# An antibody Fv against a Providencia helix-turn-helix protein

The Fv covered a surface of helices and short connecting loops on its target, a DNA-binding helix-turn-helix protein from Providencia. The heavy chain lay over a helical stretch rich in charged side chains, and the light chain over a neighbouring patch of mostly small or uncharged polar residues.

Target sequence: MDIHSVIGLRIKNRRKELGLSGANLADRLHLSQQQISRYENGVNKIPIDHLLDISEILMCPIEWFFNGYKSEIKNNDGLAFDIPNKELQYAAESVIVPSKHHL

Starting Fv: VH: EVQLVQSGAEVKKPGSSVKVSCKASGGTFSNHQVSWVRQAPGQGLEWMGAIKPSTGTTNYAQKFQGRVTITADESTSTAYMELSSLRSEDTAVYYCARDGDTSDALLYWGQGTLVTVSS VL: NFMLTQPHSVSESPGKTVTISCTRSSGSIGNSFVQWYQQRPGSAPTTVIYENNKRPSGVPDRFSGSIDSSSNSASLTISGLKTEDEADYYCQSHGTRGGSLVFGGGTKLTVL

This is the structural model for those sequences.
């Protein structure tokens, strides 16, 4: 499951926990319900500003939507990094920088 | 198959209350929103409110705020709608409906419960 | 706080095609998914279209839904009309308030 599908599913699950319809979320974002459905199903990539707004609306930290996801980018031809598990009170310390996975 | 079975018809006096039940079977219950929709004789469909049983989260139409109470019992897979201070214009068929597994749309409907408020 | 307006009645002959409109009074029709419900006399509603143009299992493909942004409306189209299609039809969208649903006034379809 790619990162966009993971984020979308977590958004959908969280809004349903709060009793929000996809239409309600869309209205708060000035988007259509179809656009929200495409985000939630991983069909469309979510712009970062929308993801920030979604985290505010859904009353959760933005990192909750991707916490624990592990990229398959590894080793000697590129960057390899992990995003720490939930409880990311130090999310600002999770720096996306070129790593020394120059093997 | 998902099925919603409602309690039987009721005749009520003005000023009293009615509580209609909606028992779900053939699927999961707790994570699906259950809506209540009424239809007065010869009239259209009117949304009253909804509940998500797992969280107890309710939303009520403004017209019914203060008179309607929607509850759910996860152990019996049953949702309830109680309408108080009944008036003759509350005479209607009351439906429960459940959203889909992957859609917010109402995909499953109960058979309806006629509530008659006799003056 | 918006309304969905439907014609009070439509009629058409068996085998023909009928279209039932659903016009939104404020805000764009495309902002929320539109559902369509069929209600035969004396029966509960059943869902014939959800999410603008999707059919639940068991609904024949002669039922279709569409959105027209220029007229700010949704449409239910029934082709190959059968006498069993005679019913009331309601459109529905999500309201602007959390969790609320807005129904159209309903359209009586007569098959002559």
């Amino acid at each position: 499951m790619d990162i966009h599908s993971v984020i979308g599913l977590r958004i959908k699950n969280r809004r349903k926990e709060l009793g929000l319809s996809g239409a309600n979320l869309a209205d708060r974002l000035h988007l259509s319900q179809q656009q929200i459905s495409r985000y939630e199903n991983g069909v469309n990539k979510i712009p970062i500003d929308h993801l920030l707004d979604i985290s505010e609306i859904l009353m959760c930290p933005i990192e909750w939507f991707f916490n624990g996801y592990k990229s398959e980018i590894k080793n000697n031809d590129g960057l390899a990094f992990d995003i720490p598990n939930k409880e990311l009170q130090y999310a600002a310390e999770s720096v996306i920088v070129p790593s020394k996975h120059h093997l | 198959e998902v099925q919603l079975v409602q309690s039987g018809a009721e005749v009520k006096k003005p000023g009293s209350s009615v509580k209609v039940s909606c028992k779900a079977s053939g699927g999961t219950f707790s994570n699906h929103q259950v809506s209540w929709v009424r239809q007065a004789p010869g009239q259209g469909l009117e949304w009253m409110g909804a509940i998500k049983p797992s969280t107890g989260t309710t939303n009520y139409a403004q017209k019914f705020q203060g008179r309607v109470t929607i509850t759910a019992d996860e152990s019996t897979s049953t949702a309830y709608m109680e309408l108080s201070s009944l008036r003759s214009e509350d005479t209607a068929v009351y439906y429960c409906a459940r959203d889909g597994d992957t859609s917010d749309a109402l995909l499953y409907w109960g058979q309806g419960t006629l509530v008659t408020v006799s003056s | 706080n918006f309304m969905l307006t439907q014609p009070h009645s439509v009629s058409e002959s068996p085998g023909k095609t009928v279209t039932i409109s659903c016009t939104r009074s404020s805000g764009s029709i495309g902002n929320s998914f539109v559902q369509w419900y069929q209600q035969r006399p004396g029966s509960a509603p059943t869902t014939v279209i959800y999410e603008n143009n999707k059919r639940p299992s068991g609904v024949p493909d002669r039922f279709s839904g569409s959105i027209d942004s220029s007229s700010n409306s949704a449409s239910l189209t029934i082709s190959g009309l059968k006498t069993e299609d005679e019913a009331d039809y309601y459109c529905q969208s999500h309201g602007t308030r959390g969790g609320s649903l807005v129904f159209g006034g309903g359209t009586k379809l007569t098959v002559l």

All structures and binding effects described here were predicted by computation, and none was measured in a laboratory. Binder residues carry the prefix H: (heavy chain) or L: (light chain), and target residues have no prefix. Numbering is sequential along each chain and follows no antibody scheme. Each mutant was made from, and compared with, the best design up to that point, called the baseline.

## The heavy- and light-chain footprints

H:D104E, in CDR-H3, gave a predicted loss of binding. The aspartate had formed a salt bridge with R15 and a hydrogen bond to the backbone of G22. Glutamate keeps the charge but is one methylene longer, which may have prevented it from meeting both partners at once. The mutant could not be placed reliably on the target, so its own contacts were unknown.

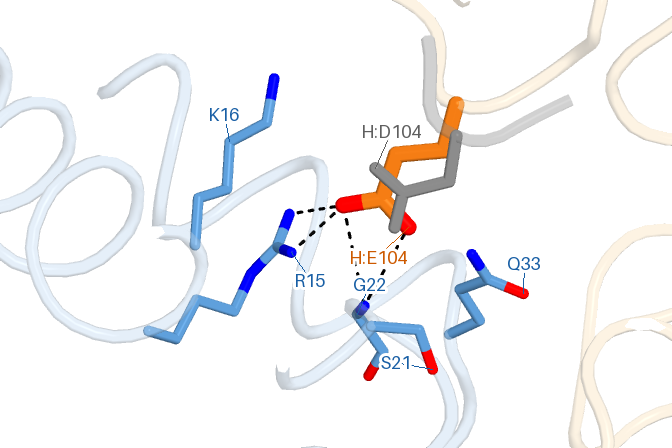
H:D104E beside R15, K16 and G22, with the old side chain in gray, the new one in orange and target residues in blue. Dashes in these pictures mark polar contacts in a single prediction; the text counts only contacts that most of the models share.

H:K52Y, in CDR-H2, gave a large predicted gain. The lysine had rested against K16 and hydrogen-bonded to its backbone. Tyrosine gave up that bond but lay across both K16 and E17, while nearby H:T57 came to rest on E17 and bonded to its backbone. An aromatic ring offers a broad face to the aliphatic stems of charged residues, and removing a positive charge beside K16 may also have helped. This mutant became the baseline.

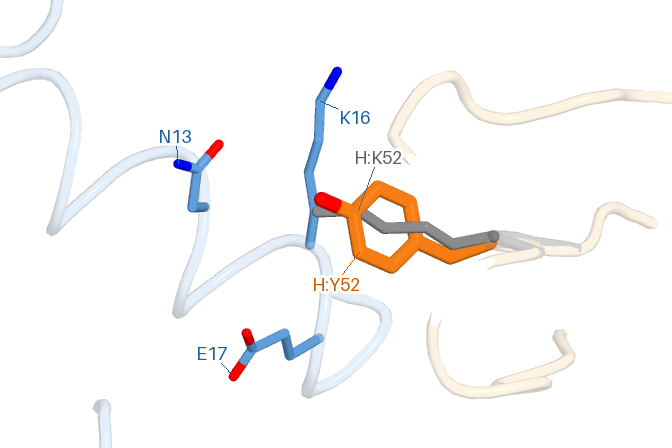
H:K52Y with N13, K16 and E17, the old binder superimposed on the new pose.

With L:S32E, in CDR-L1, the modelled interaction became much weaker. The serine had only grazed A23 and Q33, and no dependable binding geometry emerged for the mutant. Its neighbours L:N31 and L:F33 both held Q33 through their backbones, so a longer, charged side chain between them probably disturbed a close approach of the loop.

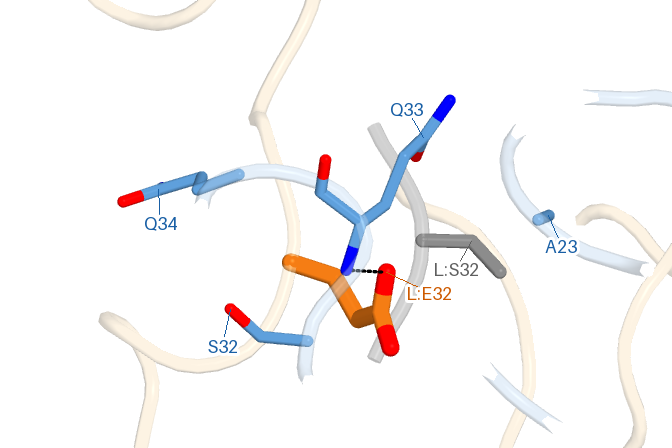
L:S32E with target residues A23, S32, Q33 and Q34.

The CDR-L2 replacement L:E51G was predicted to impair binding. The glutamate had made marginal contact with S37, and glycine kept no consistent contact with the target. So small a difference did not readily explain the result, although glycine may have loosened the loop.

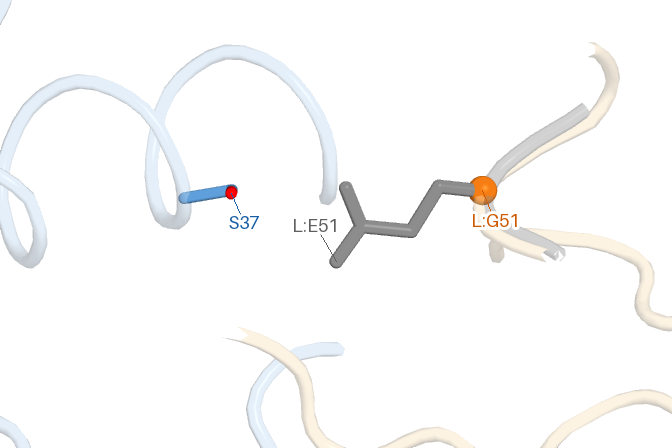
L:E51G next to target residue S37.

## CDR-H2 and the stretch from K16 to S21

H:Y52F was predicted to be very harmful. Phenylalanine stayed against K16 but no longer covered E17, and H:N59 lost a hydrogen bond to the backbone of G19. The two side chains differ only by the tyrosine hydroxyl, so an aromatic ring alone was evidently insufficient. The hydroxyl may have helped to seat the ring on this polar surface.

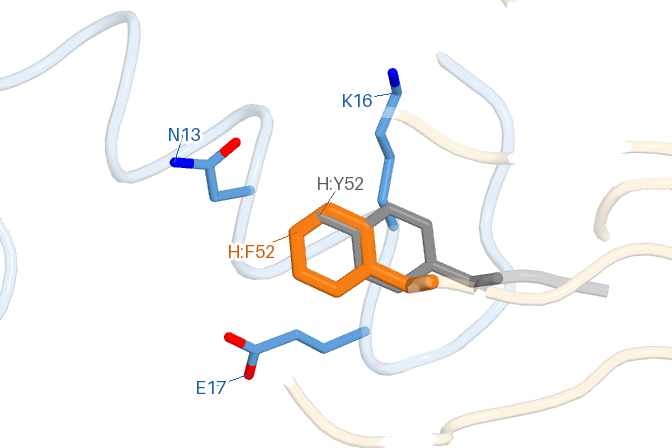
H:Y52F with target residues N13, K16 and E17.

H:T55S left predicted binding essentially unchanged. Threonine had leaned on E17, whereas serine hydrogen-bonded to its backbone, and the Fv shifted. H:Y52 left E17 to lie against G19 and bond to the backbone of S21, H:T57 lost its hold on E17, and the backbone of L:R97 gained a bond to N24. The new contacts appeared to offset the lost ones, and the baseline kept its threonine.

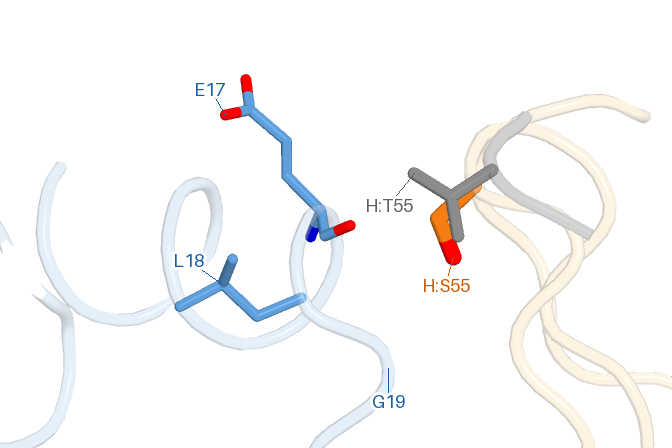
H:T55S with E17, L18 and G19, the old binder overlaid on the new pose.

H:Y52W weakened the modelled interaction. Instead of covering K16 and E17, tryptophan lay against G19 and S21 and hydrogen-bonded to the G19 backbone. H:N59 lost its own bond to that backbone, and H:T57 no longer rested on E17. The larger indole seemed to fit the tyrosine site poorly and to settle elsewhere at its neighbours' expense.

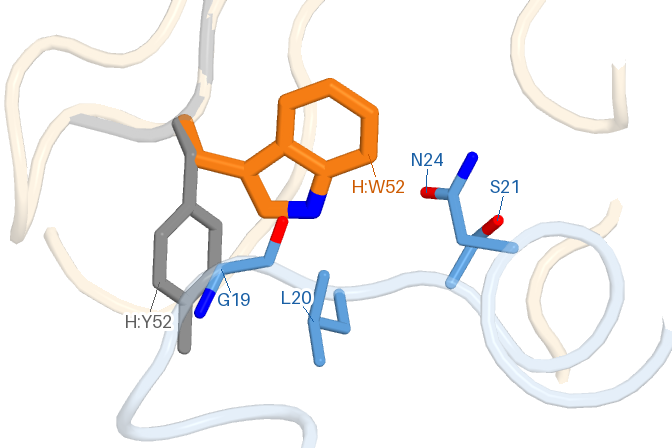
H:Y52W with G19, L20, S21 and N24, the old binder superimposed on the new pose.

## CDR-H3 and the basic residues K12, R15 and K16

A large predicted loss followed H:D104P. The replacement removed the carboxylate that had engaged R15 and the G22 backbone, and the mutant had no well-defined position on the target. Proline also restricts the backbone and may have distorted the loop. Together with the glutamate mutant, this suggested that both the charge and the short reach of aspartate mattered.

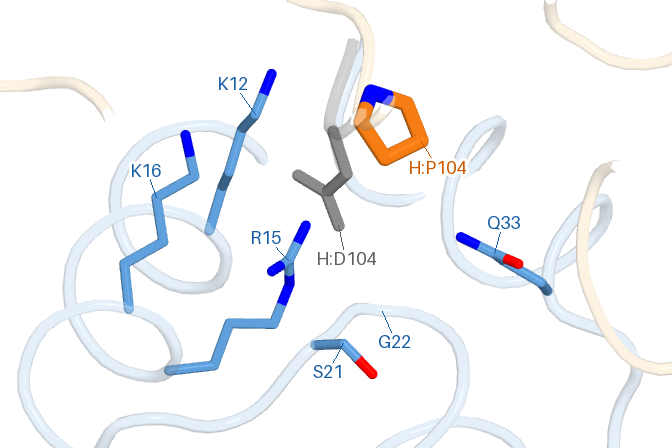
H:D104P with K12, R15, K16 and G22, the mutant overlaid on the earlier design's pose.

H:D99L was predicted to impair binding severely. The aspartate had formed a salt bridge with K16, whereas leucine found no lasting partner on the target, and the packing of H:T57 against E17 also disappeared. Leucine is branched much like aspartate but is nonpolar, so it probably left the charged end of K16 poorly compensated.

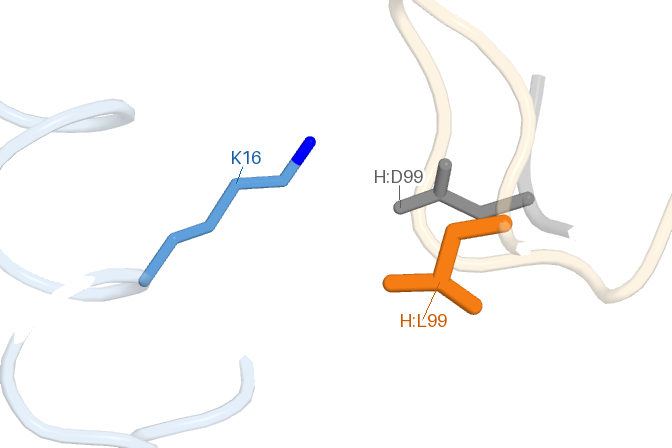
H:D99L beside target residue K16.

H:T102E made the modelled interaction far weaker. In the baseline, the threonine had only brushed K12 and N41. The glutamate bonded to K12 through its backbone but formed no salt bridge, and the Fv moved. H:Y52 and H:T57 both let go of E17, while H:Y52 met G19 and L:H94 hydrogen-bonded to Q33. An extra acid near a lysine thus did not ensure an ion pair, and the long side chain may have been accommodated only by displacing the binder.

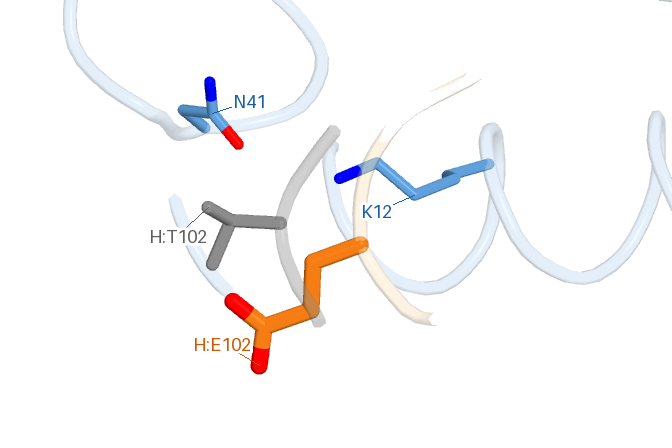
H:T102E with target residues K12 and N41.

For H:D99Q, the prediction was a large loss. The salt bridge to K16 dwindled to a glancing contact, and the Fv shifted, taking H:Y52 from E17 to G19 and L20. H:T57 also released E17, while L:H94 gained a hydrogen bond to Q33. Since neither a polar amide nor leucine could stand in for aspartate, the negative charge was probably the important feature.

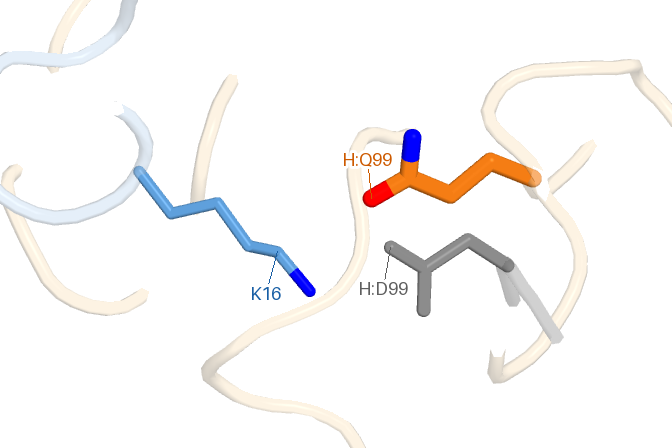
H:D99Q beside target residue K16.

## CDR-L3 and the patch around A23 and N24

L:T96N was predicted to be harmless, though of no benefit. The threonine backbone had hydrogen-bonded to N24, whereas asparagine made no persistent contact. In the shifted complex, the backbone of L:R97 bonded to N24, H:T55 bonded to the E17 backbone and H:Y52 reached G19. These contacts apparently balanced the loss of those between H:T57 and E17 and of the bond from H:N59 to G19. The replacement was not carried forward.

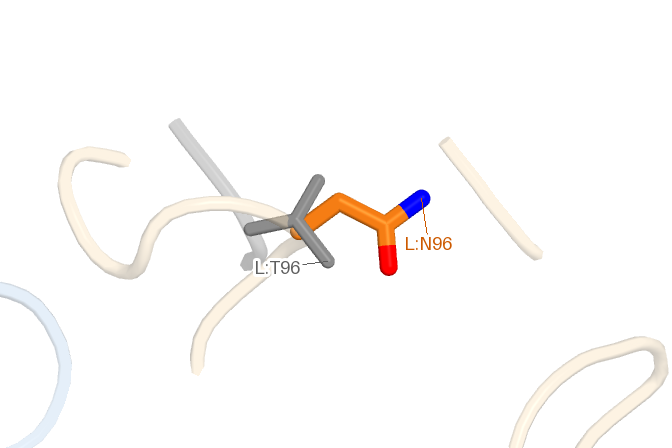
L:T96N, with the old binder superimposed on the new pose and no target residue near enough to be drawn.

L:H94Y was predicted to improve binding. Histidine had sat against A23, and tyrosine kept that contact while extending to Q33. The longer aromatic side chain probably filled more of the space between them, adding packing to a glutamine already held by CDR-L1. This replacement joined H:K52Y in the baseline.

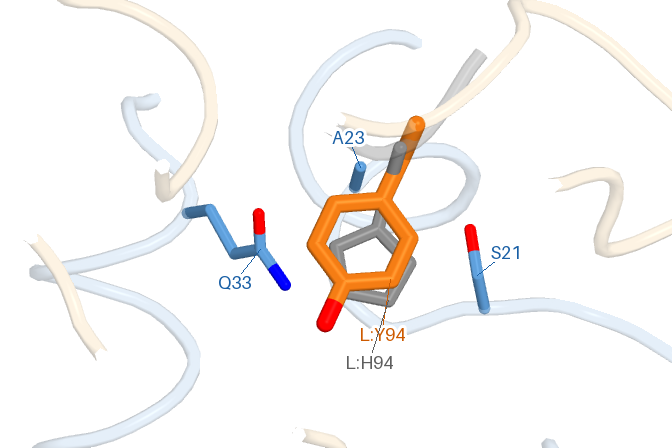
L:H94Y with target residues S21, A23 and Q33.

## The loops surrounding K16 and G19

With H:Q33V, in CDR-H1, the modelled interaction grew stronger. The glutamine had scarcely reached K16, whereas valine packed against it, and H:T102 settled against N41. A compact nonpolar side chain probably suited the lysine's aliphatic stem better than a flexible amide did. The predicted gain came despite the loss of a hydrogen bond from H:Y52 to N13 and a salt bridge from H:D104 to K16, both present in the preceding baseline. The valine was carried forward.

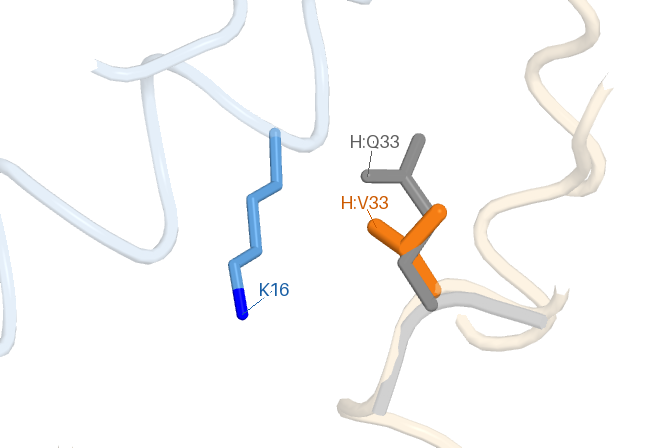
H:Q33V next to target residue K16.

H:N59S, in CDR-H2, made no appreciable difference to predicted binding. Asparagine had lain against G19 and hydrogen-bonded to its backbone, while the shorter serine only skimmed it. That bond therefore seemed to contribute little here, so its loss was unlikely by itself to explain the outcomes of H:Y52F and H:Y52W. The baseline retained asparagine.

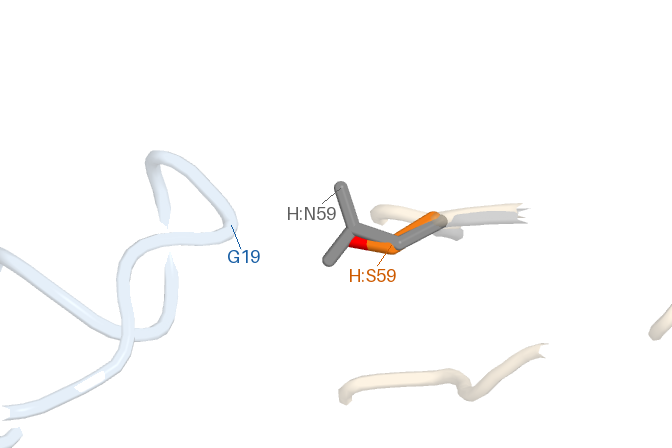
H:N59S next to target residue G19.

The CDR-L3 replacement L:G98P had a neutral predicted effect. Glycine had lightly touched G19 and N24, and proline rested against L20 instead. The loop apparently tolerated the more restricted backbone but drew no net advantage from the new packing, and glycine was kept.

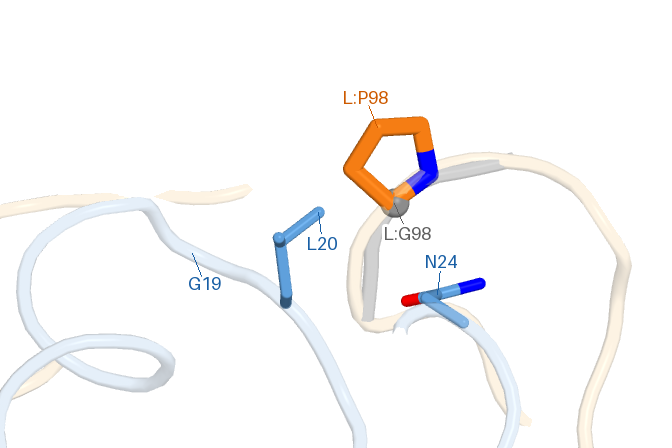
L:G98P with target residues G19, L20 and N24.

H:Y52E, in CDR-H2, produced a large predicted loss. Glutamate kept the contact with K16 but lost that with E17, and formed no salt bridge to the lysine. Packing of H:T57 against E17 and of H:T102 against N41 disappeared, as did a hydrogen bond from the L:G95 backbone to N24. Glutamate lacks a ring's broad face and may have been repelled by E17. Of the residues examined at this position, only tyrosine spanned K16 and E17, which probably underlay its advantage.

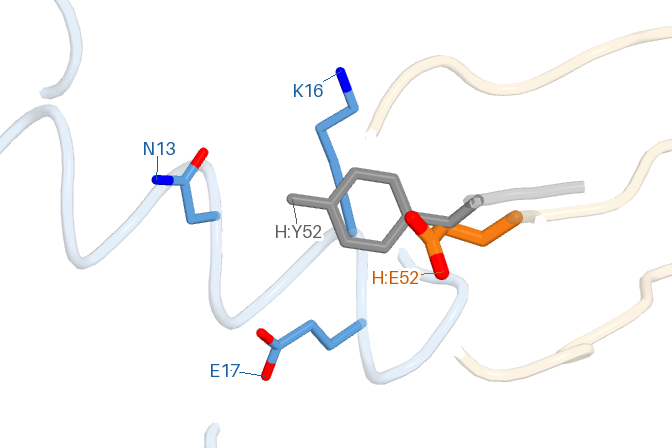
H:Y52E with target residues N13, K16 and E17.

## The interface as a whole

The best design was H:Q33V/H:K52Y/L:H94Y. It was predicted to bind far better than the starting Fv, and its interface was modelled with confidence.

Final Fv: VH: EVQLVQSGAEVKKPGSSVKVSCKASGGTFSNHVVSWVRQAPGQGLEWMGAIYPSTGTTNYAQKFQGRVTITADESTSTAYMELSSLRSEDTAVYYCARDGDTSDALLYWGQGTLVTVSS VL: NFMLTQPHSVSESPGKTVTISCTRSSGSIGNSFVQWYQQRPGSAPTTVIYENNKRPSGVPDRFSGSIDSSSNSASLTISGLKTEDEADYYCQSYGTRGGSLVFGGGTKLTVL

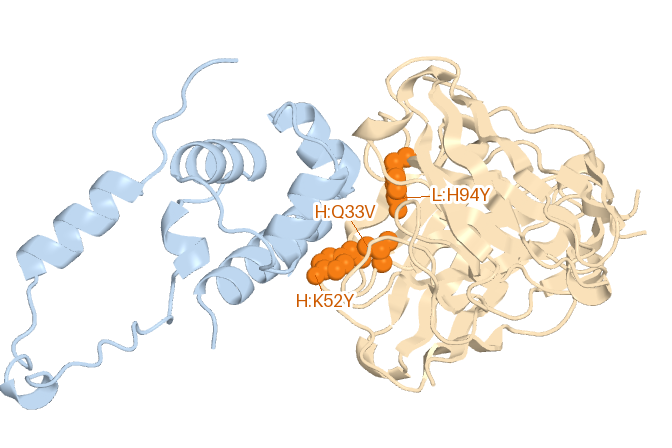
The whole final complex, with the target in pale blue, the binder in pale orange and the side chains introduced by H:Q33V/H:K52Y/L:H94Y as orange spheres.

On the heavy-chain side, the predictions favored a binder that both paired with the target's basic side chains and covered the aliphatic stems along that helix. Aspartates at H:99 and H:104 met the charges of K16 and R15, respectively. A small nonpolar valine at H:33 lay against K16, and tyrosine at H:52 spanned K16 and E17, with H:T55 and H:T57 also covering E17. On the light-chain side, they favored tyrosine at L:94 across A23 and Q33. L:F33, which was never varied, covered Q33, Q34 and S37, while the backbones of CDR-L1 and CDR-L3 hydrogen-bonded to Q33 and N24.

Positions H:55, H:59, L:96 and L:98 each tolerated the one replacement examined. The predictions argued against lengthening or removing the acid at H:104, neutralizing H:99, exchanging the H:52 tyrosine even for another aromatic residue, and placing glycine at L:51. They also disfavored glutamate at L:32 and H:102, where the small hydroxyl-bearing side chains were better left in place.